A methionine at the start of one of the target's helices lay at the centre of this site, touching two helices of a 73-residue minibinder. The target was a DUF3826 domain-containing protein from an unclassified Zunongwangia. All structures and binding effects were computed, not measured.

Target sequence: MVKYKYILIAIILGITGTINSQNLKDMSESDRDQYSRTSKWVSDLNIMDSSKTEKVRTLIFEQLKTIRDYHNSHSYTIVPEGINPKTGDKLSDLDRRIIAHSAQPADIHENFISSLRKELTEEQVVKILDYHTVGKVDFTMKAYKEIVPDLSTGEIKHVRGLLEEARERAIDFKNMEEISAIFEIYKTKAEAYLNSNGRDWRQLYKDYVNKNN

Starting binder, the first baseline: DDDDDDDEFFEGMMEIIEEFGDNPKVIIILFQAFKLMSLFPFNYKEFKKKLIEKLKKKGGKAINDLLKKVKKL

The two are predicted to dock like this:
């Protein structure tokens, strides 16, 4: 099923003349999956210029491949076991993975974002980042607005800023558990902010769960 | 191997958020589900199984429609 999906997508996009059959045969299955994913994201941007479309597709595809290859070649076991100084607990294996993968050279991220912005509007760039992060910014902001009645404009701005920062960090990761862990860190910060701003987050969450049970 | 599953999972979750993300009962389920995605080691098949089990305990048209969508993940 997956193999036929890639062939069909290539034919539908009318790019068989620019991507010869040998290139498709030479891609690994993982590369073909990432190419298909990239093609779907780019098609949603409604770029009218076919040359720009191909350039953007290449930028995103090569970025996803670079992140995957870096993470696959940098085992988290290289990060020593240790104690989380905030909690006194052992660093989890997930903590060690995030530490290891955060050592990725910063220019990989910076060059990617800069290159996208040369070709795309900010709205289009954000769309790509949201696809990579499963739309977590907008959804999580919506959830906070539902759970905390009468959020002020200042509270919305602060919380959304934290979620947008989470998105910026999360696009450097390939695995869903790492992306999700980054967002959970920033959700913890957002909830602590709400508490410091006079909300009782734990009670509001409990009330919302009970009301919508 | 896991890369293939992750791609389909990403797409499916985006569709679920788009279709169901305005329903208050679904919002809490998805909010909790995103937390479950940060469990390590993540196994999408075990996650899907747990999500299906949680949804089966609830009722109503929206939850049943979401259950059908989750089963396709």
């Amino acid at each position: 099923m997956v193999k036929y999906k890639y062939i069909l997508i290539a034919i539908i996009l009318g790019i068989t003349g620019t991507i010869n059959s040998q290139n498709l045969k030479d891609m690994s299955e993982s590369d073909r999956d990432q190419y298909s994913r990239t093609s779907k994201w780019v098609s949603d941007l409604n770029i009218m210029d076919s040359s720009k479309t191909e350039k953007v597709r290449t930028l995103i595809f090569e970025q996803l491949k670079t992140i995957r290859d870096y993470h696959n070649s940098h085992s988290y076991t290289i990060v020593p076991e240790g104690i989380n100084p905030k909690t006194g607990d052992k660093l989890s294996d997930l903590d060690r993975r995030i530490i290891a993968h955060s050592a990725q050279p910063a220019d990989i991220h910076e060059n990617f974002i800069s290159s996208l912005r040369k070709e795309l509007t900010e709205e289009q760039v954000v769309k790509i980042l949201d696809y990579h992060t499963v739309g977590k910014v907008d959804f999580t902001m919506k959830a906070y607005k539902e759970i905390v009645p009468d959020l002020s404009t200042g509270e919305i701005k602060h919380v959304r800023g934290l979620l947008e920062e989470a998105r910026e960090r999360a696009i450097d990761f390939k695995n869903m558990e790492e992306i999700s862990a980054i967002f959970e860190i920033y959700k913890t910060k957002a909830e602590a902010y709400l508490n410091s701003n006079g909300r009782d987050w734990r009670q509001l969450y409990k009330d919302y769960v009970n009301k919508n049970n | 191997d896991d890369d293939d599953d992750d791609d389909e999972f990403f797409e499916g979750m985006m569709e679920i958020i788009e279709e169901f993300g305005d329903n208050p009962k679904v919002i809490i389920i998805l909010f909790q589900a995103f937390k479950l995605m940060s469990l390590f080691p993540f196994n999408y098949k075990e996650f899907k199984k747990k999500l299906i089990e949680k949804l089966k305990k609830k009722g109503g048209k929206a939850i049943n429609d979401l259950l059908k969508k989750v089963k396709k993940l």

The first trial changed the binder's phenylalanine 10 to glutamine and methionine 37 to glutamine, and the binder was predicted to hold on more tightly than the baseline. In helix 1, Phe10 had packed against the target's Arg37, Val134, Met176 and Ile179. Gln10 kept Val134 and Met176 and hydrogen-bonded to Arg37 and the Lys174 backbone. In helix 2, Gln37 still touched the target's Met176, adding contact with Glu177 and a hydrogen bond to Ser180. Glutamine's ability to both pack and bond probably suited this partly polar patch. Both changes entered the baseline.

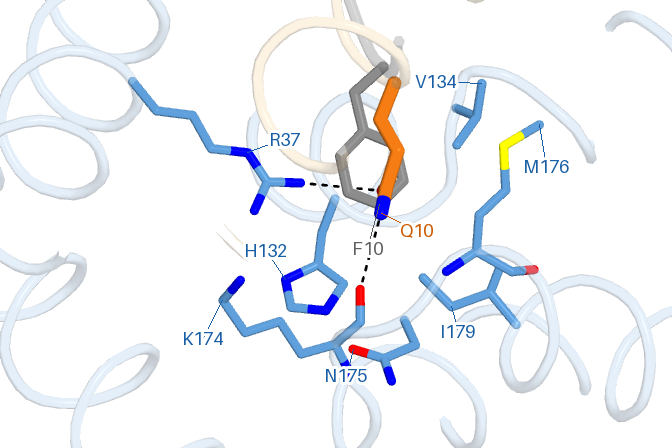
Phenylalanine 10 to glutamine near the target's Arg37, Lys174 and Met176, with the old side chain gray, the new one orange and target residues blue. The close-ups each come from a single predicted structure, whose polar contacts are dashed; the text follows the consensus of the predictions, so the two can differ.

With aspartate 4 to alanine, methionine 13 to asparagine and methionine 14 to leucine applied, predicted binding was greatly reduced. No reliable pose emerged. Asp4 had hydrogen-bonded to the target's Ser30, Met13 had grazed Val134 and Met176, and Met14 had covered Asp130, Tyr131, Val134 and Gly135. Alanine could not make that bond, and branched leucine may have fitted poorly.

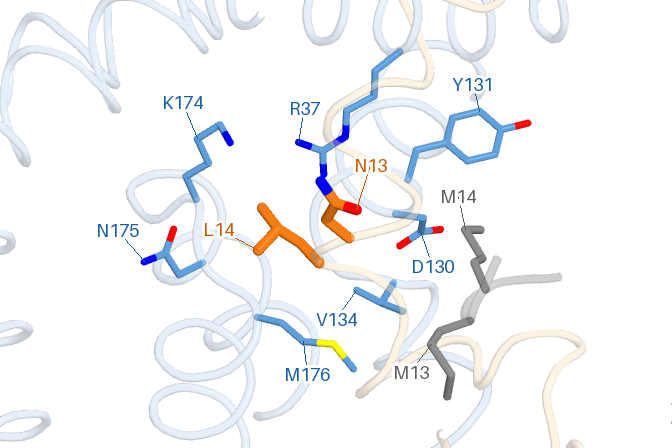
Methionine 13 to asparagine and methionine 14 to leucine, overlaid on the earlier pose near the target's Tyr131, Val134 and Met176.

Against the baseline, a variant with proline 24 to leucine and glutamine 37 to arginine ranked far lower for predicted binding. Its placement was uncertain. Pro24 had rested on the target's Tyr208 and Asn212, and Gln37 had bonded to Ser180. Either losing the rigid proline early in helix 2 or introducing the long, charged arginine could have been responsible.

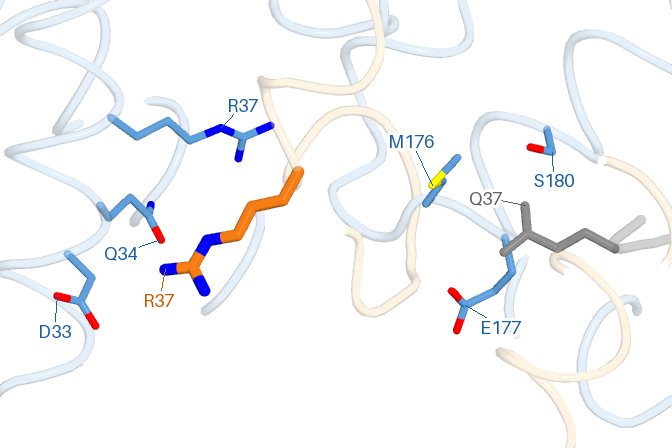
Glutamine 37 to arginine, overlaid on the earlier pose near the target's Met176, Glu177 and Ser180.

When aspartate 4 to glycine, glycine 21 to glutamate and lysine 25 to tyrosine were introduced, the computed verdict was severe impairment. The model found no convincing arrangement. Gly21 and Lys25 had only brushed the target's Lys142 and Asn212, respectively. Glycine at position 4 removed the side chain that bonded to the target's Ser30 and may have loosened helix 1.

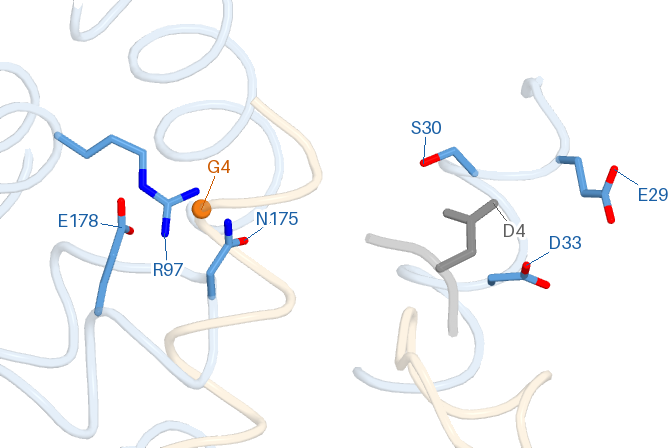
Aspartate 4 to glycine, overlaid on the earlier pose near the target's Ser30 and Asp33.

After glutamate 11 to aspartate and isoleucine 28 to valine, the modelled binder held on more tightly than the baseline. Asp11 kept the salt bridge to the target's Arg37 but gave up a bridge to Lys40 and a hydrogen bond to Trp41. Val28 packed on the target's Tyr208 and Val209, as isoleucine had, while the binder's Phe34 gained contact with Lys136. Shorter side chains may have seated the helices better, though the contacts did not clearly explain the gain. Both changes were kept.

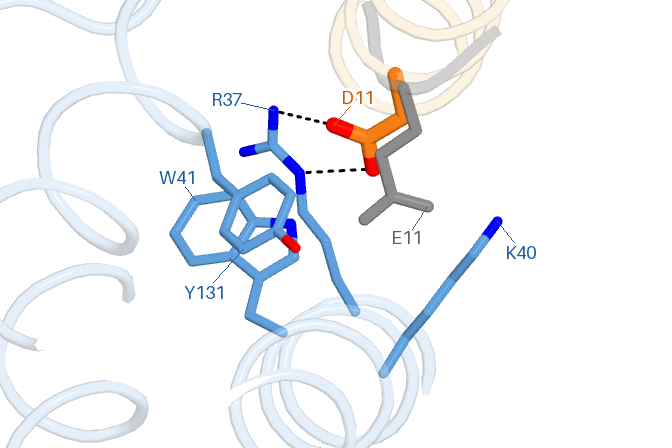
Glutamate 11 to aspartate beside the target's Arg37, Lys40 and Trp41.

With glutamine 37 to alanine and phenylalanine 47 to valine, binding was expected to be reduced. Ala37 still touched the target's Met176 but lost Glu177 and the Ser180 hydrogen bond. In helix 3, Phe47 had also packed on Met176, which valine scarcely reached. Both replacements were probably too small for this patch.

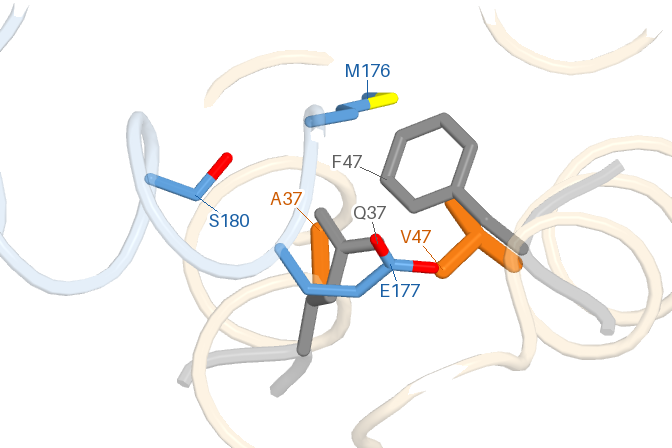
Glutamine 37 to alanine and phenylalanine 47 to valine near the target's Met176, Glu177 and Ser180.

The variant with leucine 30 to tyrosine and proline 41 to histidine ranked far below the baseline in predicted binding. It could not be placed reliably. Leu30 had packed on the target's Phe139, and Pro41, in a loop, on Leu94. Larger, more polar rings may have suited these hydrophobic contacts poorly.

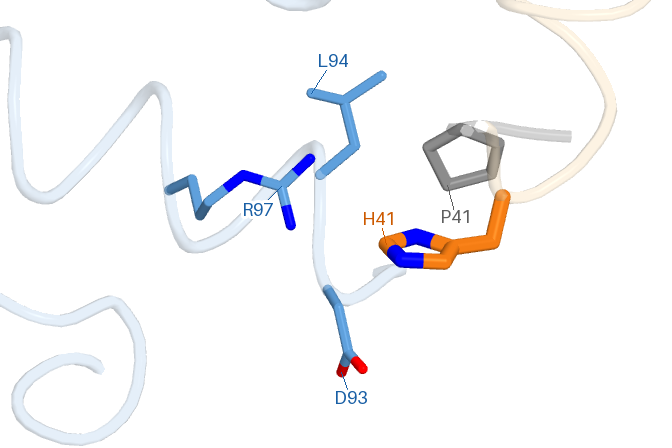
Proline 41 to histidine near the target's Asp93, Leu94 and Arg97.

For phenylalanine 9 to tyrosine with lysine 35 to valine, the computed verdict was impairment. Tyr9 still packed on the target's Met176, and Val35 on Glu184. Elsewhere, the binder's Phe34 and Pro41 lost contact with Lys136 and Leu94, respectively. Valine's weak preference for helices might have contributed, but the contacts left the cause unclear.

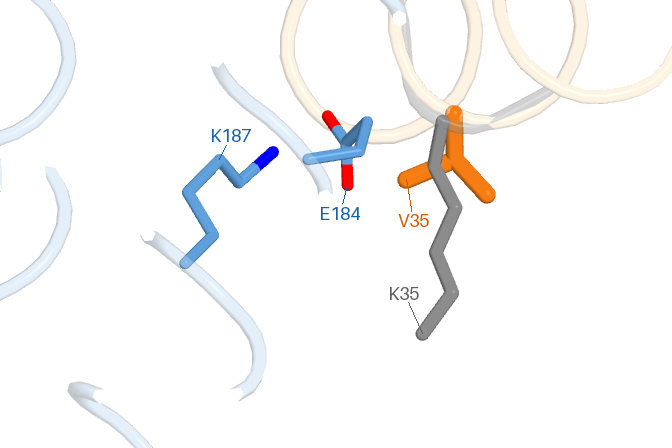
Lysine 35 to valine beside the target's Glu184 and Lys187.

After aspartate 7 to asparagine and glutamine 37 to methionine, the binder was predicted to hold on more loosely than the baseline. Asp7 had formed salt bridges with the target's Arg37 and Lys174, whereas neutral Asn7 only packed and hydrogen-bonded with Arg37. Met37 touched the target's Met176 and Ser180 without the hydrogen bond. These lost polar interactions plausibly explained the decline.

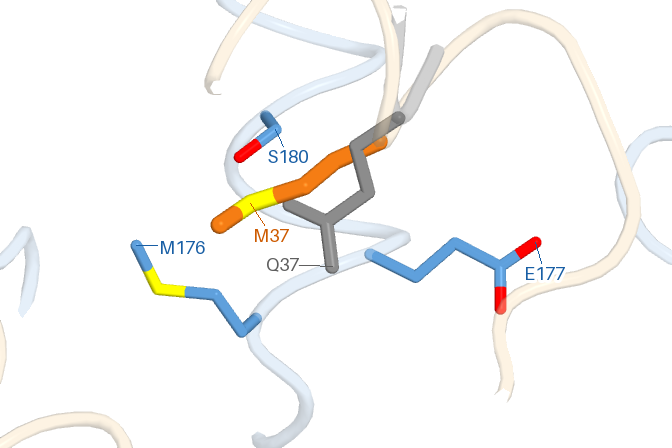
Glutamine 37 to methionine near the target's Met176, Glu177 and Ser180.

With glutamine 37 to arginine and lysine 58 to isoleucine applied, modelled binding was sharply reduced. The binder's new arginine packed on the target's Met176 and Glu177 but made neither the Ser180 hydrogen bond nor a salt bridge. Lys58, in a loop, had hydrogen-bonded to the target's Asn213, while Ile58 found no lasting partner. Either missing bond may have mattered.

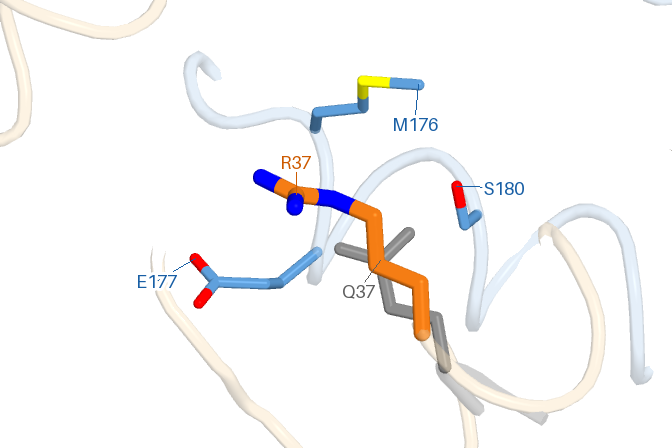
Glutamine 37 to arginine beside the target's Met176, Glu177 and Ser180.

Compared with the baseline, the variant with aspartate 7 to asparagine and methionine 14 to tyrosine ranked far lower for predicted binding. No dependable pose was found. The changes removed the charge that paired with the target's Arg37 and Lys174 and replaced the flexible side chain lying over Asp130, Tyr131, Val134 and Gly135. This trial could not separate their effects.

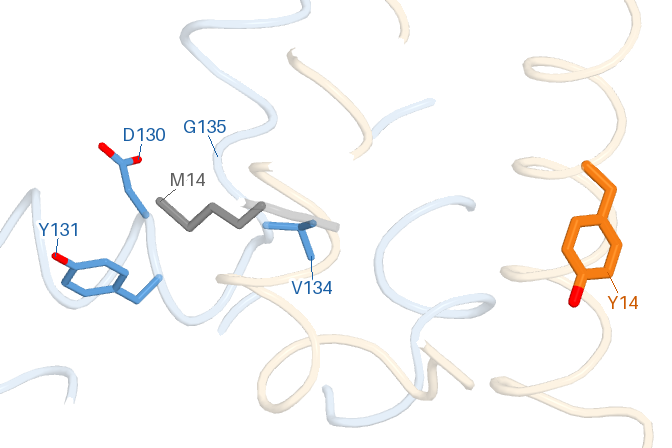
Methionine 14 to tyrosine, overlaid on the earlier pose near the target's Asp130, Tyr131, Val134 and Gly135.

When methionine 14 to tyrosine, lysine 35 to glutamate and serine 38 to alanine were introduced, the computed verdict was improvement. Tyr14 covered the same target residues as methionine, its flat ring perhaps suiting the surface around Gly135. Tyrosine was therefore acceptable in this combination, with the binder's Asp7 intact. Ala38, a good helix former, kept serine's packing on the target's Ala181 and Glu184. Glu35 stayed against Glu184 despite their like charges, so the contacts offered no clear reason for the gain. All three changes joined the baseline.

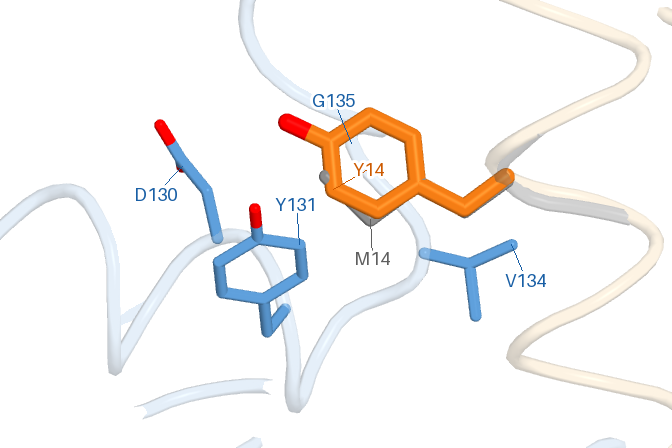
Methionine 14 to tyrosine against the target's Asp130, Tyr131, Val134 and Gly135.

After aspartate 5 to glutamate, phenylalanine 20 to leucine and phenylalanine 42 to leucine, the binder was expected to hold on about as tightly as the baseline. Positions 5 and 20 had no stable target contact before or after, and position 42 only skimmed the target's Glu177. These conservative changes were probably too peripheral to matter, and were not kept.

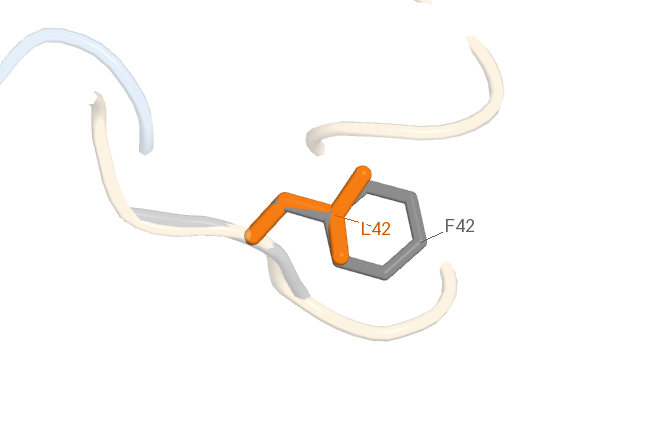
Phenylalanine 42 to leucine, with no target residue near enough to be drawn.

With phenylalanine 9 to serine and proline 24 to glutamine, predicted binding was greatly reduced. Ser9 lost the packing on the target's Met176. Gln24 traded proline's contact with the target's Asn212 for a hydrogen bond to Glu146, which apparently did not make up for the lost packing or rigidity.

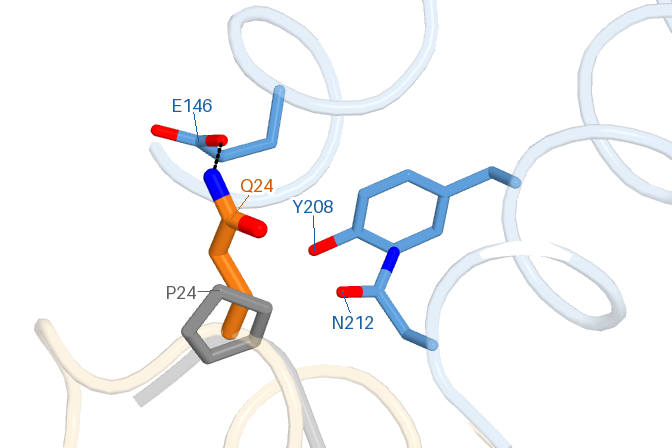
Proline 24 to glutamine near the target's Glu146, Tyr208 and Asn212.

The variant with isoleucine 17 to valine, aspartate 22 to lysine and leucine 36 to glutamate ranked far below the baseline for predicted binding. Val17 still packed on the target's Phe139, and position 36 had no steady target partner in either form. The charge reversal at loop position 22 removed a salt bridge to the target's Lys142, making it the likeliest cause.

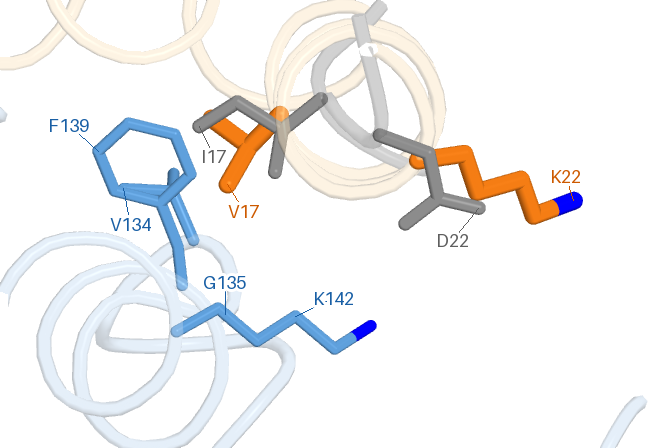
Isoleucine 17 to valine and aspartate 22 to lysine near the target's Phe139 and Lys142.

The best design came from the twelfth trial and was predicted to bind far better than the start, with a confidently modelled interface. It carried the new Gln10, Asp11, Tyr14, Val28, Glu35, Gln37 and Ala38.

Final binder: DDDDDDDEFQDGMYEIIEEFGDNPKVIVILFQAFELQALFPFNYKEFKKKLIEKLKKKGGKAINDLLKKVKKL

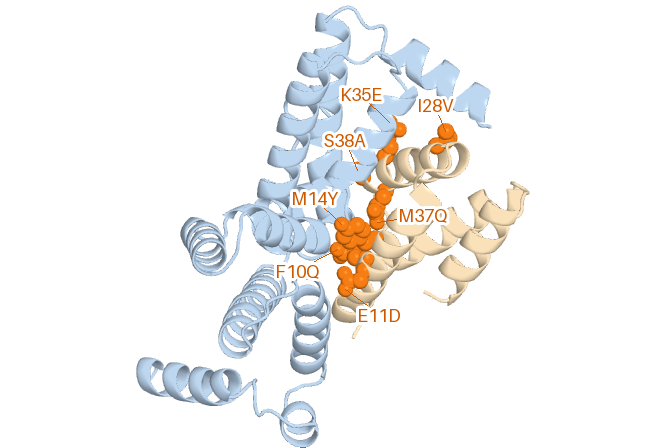
The final complex, with the target pale blue, the binder pale orange and the changed side chains as orange spheres.

Since changes always came in groups, single-position preferences remained inferences. The predictions favored surrounding the target's Met176 with the binder's Phe9, Phe34 and Phe47, plus glutamines at positions 10 and 37 that bonded to the target's Lys174 backbone and Ser180. They favored aspartates at binder positions 7, 11 and 22 facing the target's Arg37, Lys174 and Lys142, with Asp4 and Lys58 bonding to Ser30 and Asn213. Further packing came from the binder's Ile17 and Leu30 on Phe139, Tyr14 over Gly135, compact Val28 and Ala38, and the never-varied Phe31 among the target's Tyr144, Trp201 and Tyr205. The combinations to avoid, by these predictions, were those that removed the binder's charge at 7 or 22, shrank its rings at 9 or 47, or replaced Asp4, Pro24, Gln37 or Pro41.